# A minibinder against the Plus3 domain of C651.09c

A loop tyrosine, with a histidine and a proline next in the chain, sat in the middle of this binding site. It belonged to our target, the Plus3 domain of RNA polymerase-associated protein C651.09c from Schizosaccharomyces pombe, and facing it was a helical minibinder of 93 residues. Every structure and every change in binding here was computed by a model, not measured.

The target sequence: SANLYDLNAIRLGRKHVAEYMYHPIFESTVTGCFVRVKIGERDGQGVYRLCQVKGILESRKPYRVDGVLTKVSLECFHGRSKRVFDVNVLSNEPFSDHDFQRWHHQMMEDKLSMPSKNFVQRKLNDLRDMSK

The starting binder: ETFGQIFRLLMSVVANAKFKTDEDELRVDYVAYALIYVIYENPMNKEAVEKAKQEFLNLLLKLGAISKEEAEEAEREINELVEKLRKEVEAAQ

Each trial made one replacement in the working design, meaning the best variant up to that point.

## The arginine and the tyrosine loop

With p.Glu25Met, the binder's predicted hold on the target loosened sharply. Glu25, on binder helix 2, had formed a salt bridge with target Arg64 and rested against target Leu69. With methionine, the binder could not be placed reliably, which suggested that a neutral chain was no substitute for the charge.

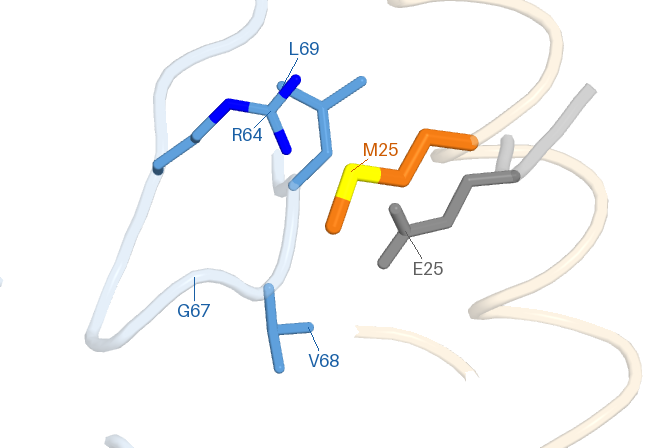
Close-up of p.Glu25Met, with the old side chain gray, the new one orange, and target Arg64, Gly67, Val68 and Leu69 blue. The close-ups each come from a single predicted structure, whose polar contacts are dashed; only those that persist from model to model count as bonds in the text.

The prediction for p.Phe7His was reduced affinity. On binder helix 1, Phe7 had lain against target Tyr20, Tyr22 and His23, whereas histidine only grazed target Glu19. The binder shifted: its Phe3 and Met11 lost their contacts, while its Asp22 reached target Pro62 and its Leu26 reached target Thr70 and Lys71. The smaller, more polar ring apparently anchored helix 1 less well.

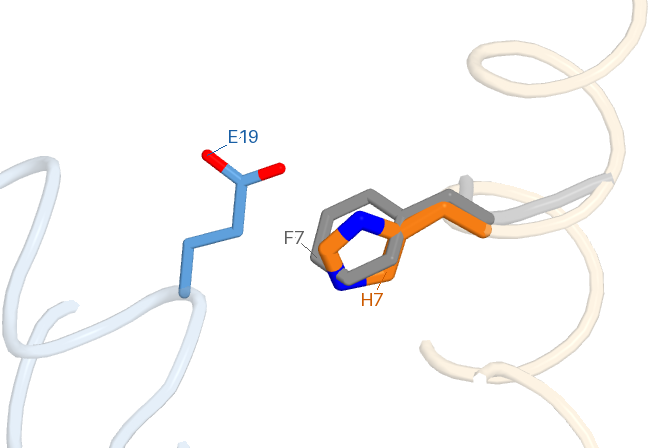
The p.Phe7His site with target Glu19, the old binder laid onto the new pose.

With p.Glu25Leu, the binder was expected to grip the target far worse. The model again found no dependable arrangement for the pair. Leucine might have suited target Leu69, but like methionine it offered target Arg64 no charge, so both results pointed to the salt bridge.

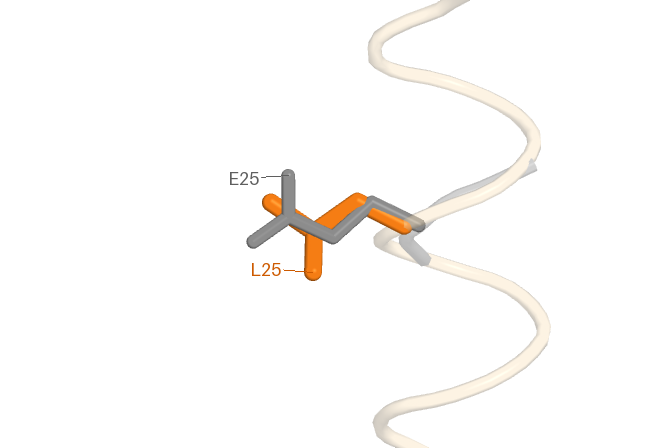
The p.Glu25Leu site, with the old binder superimposed on the new pose.

With p.Tyr40Ile, the modelled hold became much looser. Tyr40, on binder helix 2, had covered target Pro24 and Ile25, and isoleucine left the binder's placement uncertain. Aromatic faces stack well on proline, and a short, branched chain probably could not supply that surface.

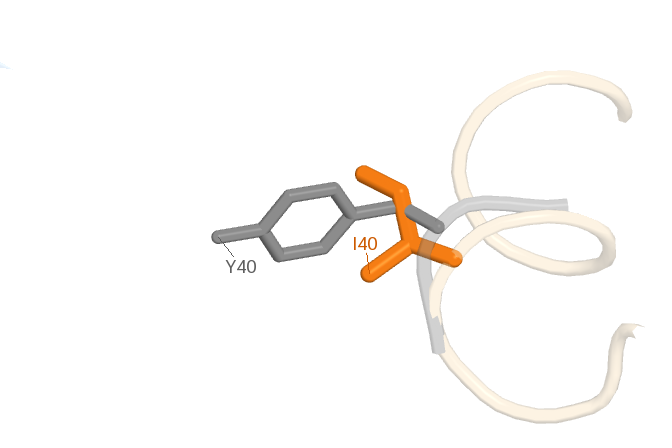
The p.Tyr40Ile site, with the old binder overlaid on the new pose.

## Helix 4 and the rim beside the proline

The replacement p.Arg76Glu was predicted to be affinity-neutral. Neither side chain, on binder helix 4, kept up any contact with the target. Binder Tyr37 picked up packing against target Pro24, but the starting sequence remained the working design.

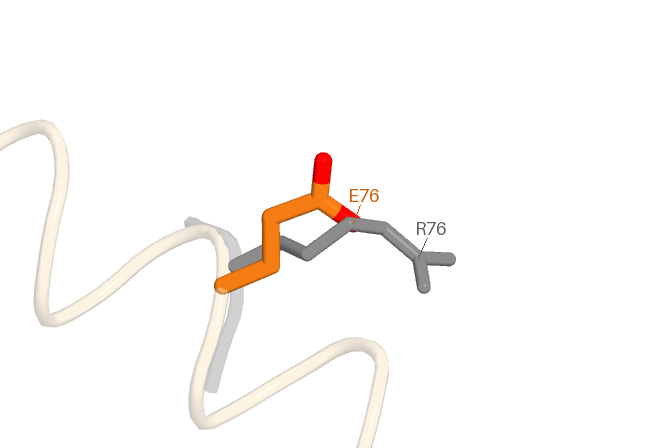
Close-up of p.Arg76Glu, with no target residue near enough to draw.

With p.Tyr37Lys, the binder gripped the target far better in the model. Tyr37, on helix 2, had no lasting target contact, and lysine merely brushed target Pro24, so the contacts did not explain a gain this large. Lys37 was carried into the working design.

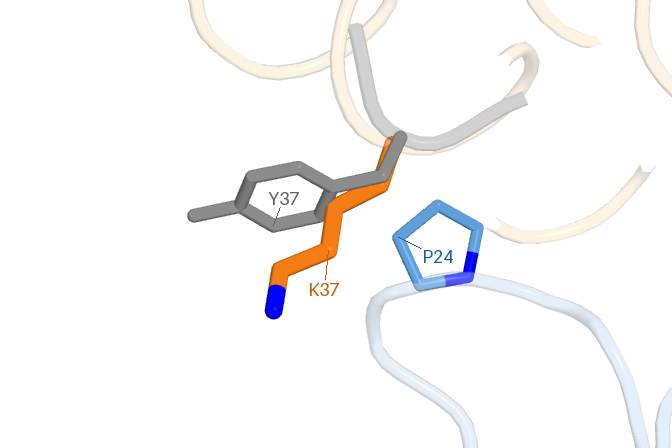
Close-up of p.Tyr37Lys beside target Pro24.

## Helix 1 and the binder's amino terminus

With p.Gly4Glu, the computed hold loosened. Binder Gly4 had only skimmed target Lys132, while glutamate hydrogen-bonded to target Tyr20 and leaned on both that ring and target Ser131. Perhaps the cost of partly burying a charge outweighed the added contacts.

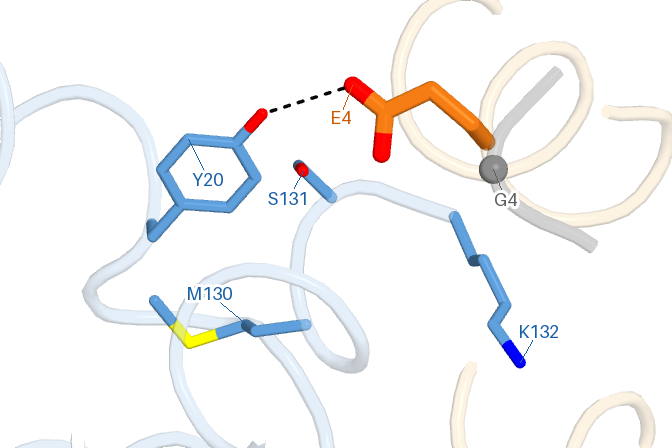
Close-up of p.Gly4Glu among target Tyr20, Met130, Ser131 and Lys132.

The model marked p.Phe7Gln as strongly affinity-reducing. Of the phenylalanine's three target partners, glutamine kept His23 and lost both tyrosines. Binder Tyr33 and Lys37 settled against target Pro24, and binder Tyr40 against target His23, but this seemed poor compensation for the missing ring.

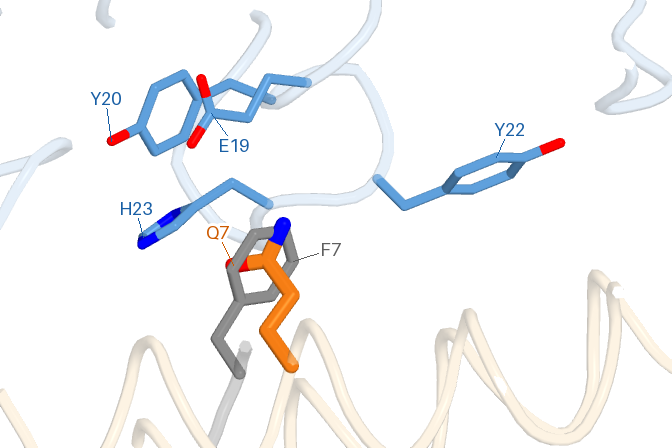
Close-up of p.Phe7Gln with target Glu19, Tyr20, Tyr22 and His23.

With p.Glu1Gly, the predicted grip was about the same. Binder Glu1 had rested on target Lys132, which glycine scarcely reached. New hydrogen bonds joined the backbones of binder Gly4 and target Lys132, and linked binder Tyr30 to target Glu58, possibly offsetting the loss. The working design kept Glu1.

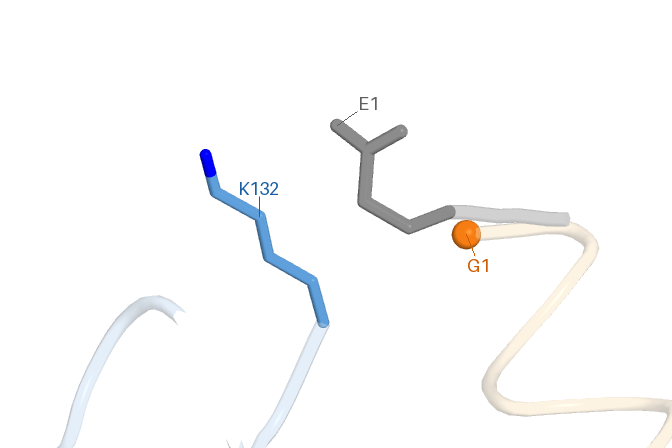
Close-up of p.Glu1Gly beside target Lys132.

## Around the target's Tyr22, and out on helix 4

With p.Ile36Met, the modelled hold tightened. Isoleucine, on binder helix 2, had contacted only target Pro24, while methionine spanned both Pro24 and Tyr22. Binder Tyr33 also gained target His23, although binder Phe7 lost target Tyr22. The longer, flexible chain plausibly followed the loop's surface better, and Met36 joined Lys37 in the working design.

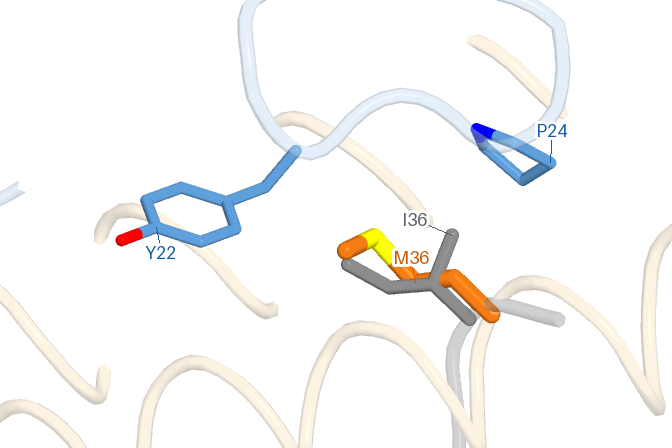
Close-up of p.Ile36Met with target Tyr22 and Pro24.

For p.Met11Ile, the prediction was lower affinity. Met11, on binder helix 1, had pressed against target Tyr22, and isoleucine hardly met it. Binder Phe7 regained that tyrosine and binder Tyr30 hydrogen-bonded to target Glu58, while binder Tyr33 lost target His23. Here too, methionine's reach appeared to matter.

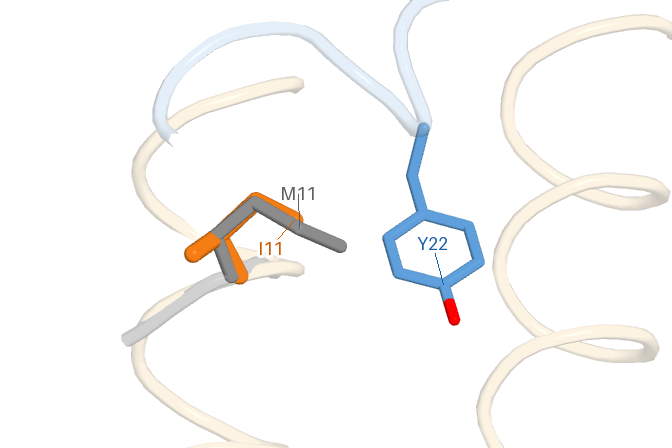
Close-up of p.Met11Ile beside target Tyr22.

With p.Asn79Asp, the binder was expected to grip about as well as before. Neither residue at this helix 4 position engaged the target steadily, so the added charge presumably had little to act on. It was not retained.

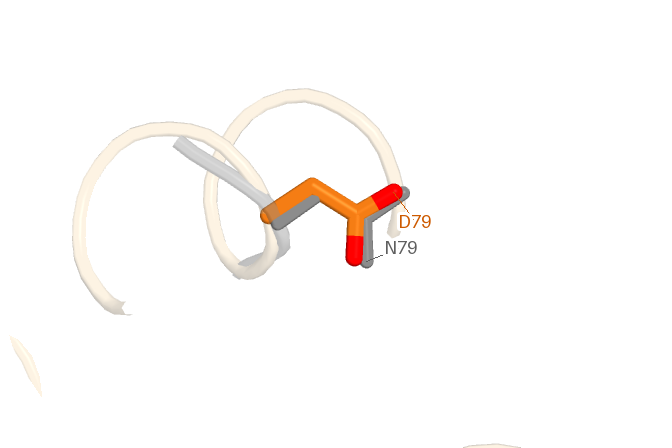
Close-up of p.Asn79Asp, with no target residue within drawing range.

With p.Phe7Gln, now tried alongside Met36, the predicted hold again loosened greatly. Packing against target Tyr20 and His23 gave way to a hydrogen bond with the backbone of target Glu19, and binder Tyr33 lost His23 too. Binder Arg8 formed a salt bridge with target Glu19, while binder Gly4 and Tyr30 hydrogen-bonded to target Lys132 and Glu58, respectively. Polar links apparently could not stand in for aromatic packing.

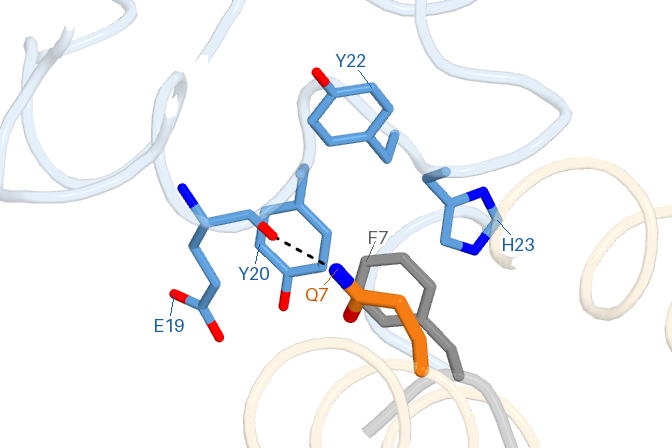
The p.Phe7Gln site among target Glu19, Tyr20, Tyr22 and His23.

The replacement p.Asp29Leu was computed to enhance affinity. Asp29, on binder helix 2, had hydrogen-bonded to target Tyr22 in the starting complex, but in the working design it simply lay against the ring. Leucine kept that contact and added target Leu69, while binder Phe7 recovered target Tyr22. A nonpolar chain likely suited the space between a ring and a leucine better than a carboxylate did. Leu29 was carried forward.

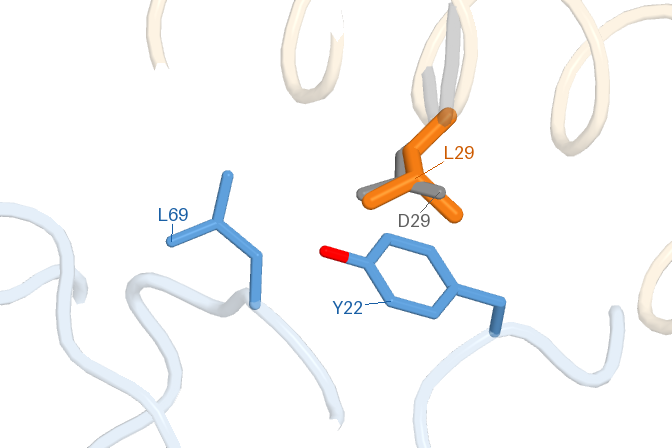
Close-up of p.Asp29Leu with target Tyr22 and Leu69.

## The edges of the interface

With p.Glu1Gly, repeated in this new background, the modelled hold was essentially unchanged. Contact with target Lys132 again faded, and binder Gly4 again made a backbone hydrogen bond to that lysine. The glutamate seemed dispensable, but it stayed.

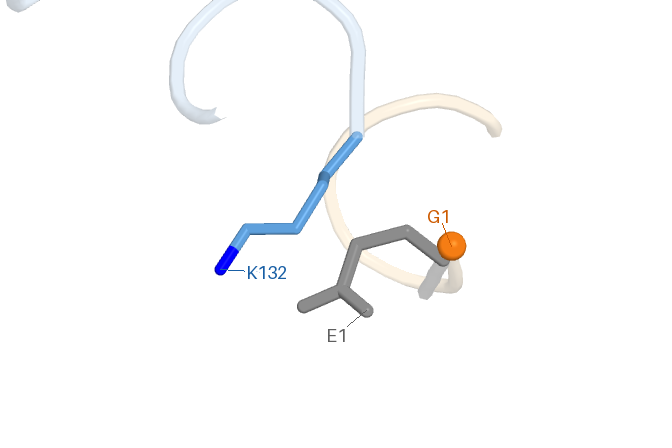
The p.Glu1Gly site with target Lys132.

With p.Tyr30Thr, the binder's predicted grip remained about the same. Tyr30, on helix 2, had by now come against target Tyr22, whereas threonine found no consistent partner. Binder Phe7 gained target Glu19, while binder Glu1 and Leu26 lost target Lys132 and Lys71, respectively. This ring probably contributed little, and the working design was left as it was.

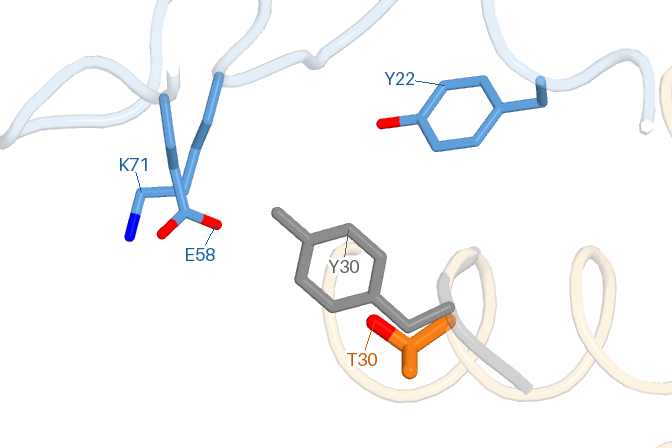
Close-up of p.Tyr30Thr with target Tyr22, Glu58 and Lys71.

## The whole interface

The best design carried p.Asp29Leu/p.Ile36Met/p.Tyr37Lys. It was predicted to bind far better than the start, and its interface was modelled with confidence.

Its sequence: ETFGQIFRLLMSVVANAKFKTDEDELRVLYVAYALMKVIYENPMNKEAVEKAKQEFLNLLLKLGAISKEEAEEAEREINELVEKLRKEVEAAQ

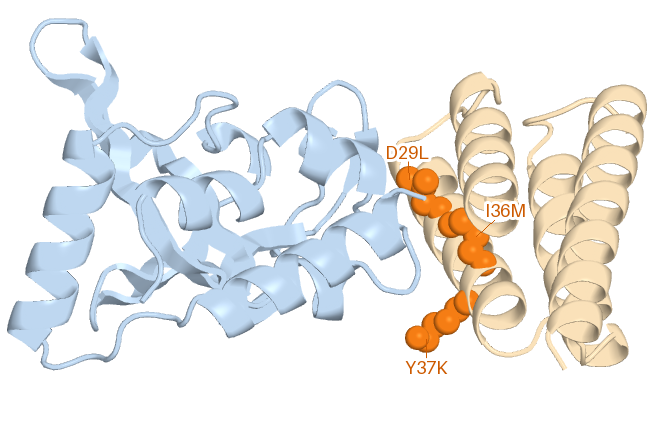
The final complex, with the target pale blue, the binder pale orange, and side chains that differ from the start as orange spheres.

So what did this target want? The predictions favored aromatic and nonpolar side chains around its loop from Tyr22 to Ile25. On the binder, that meant phenylalanine at 7, tyrosine at 40, methionines at 11 and 36, and a leucine at 29 reaching across to target Leu69. They also favored binder Glu25, which joined binder Asp22 in pairing with target Arg64. Lysine was much preferred to tyrosine at binder position 37, for reasons that remained unclear.

The predictions argued against nonpolar residues at binder position 25, polar ones at 7, glutamate at 4, and isoleucine at 11, 36 or 40. Binder positions 1, 30, 76 and 79 tolerated the replacements tried. Extra hydrogen bonds alone did not improve predicted binding; the favored designs covered the loop closely and kept the arginine paired.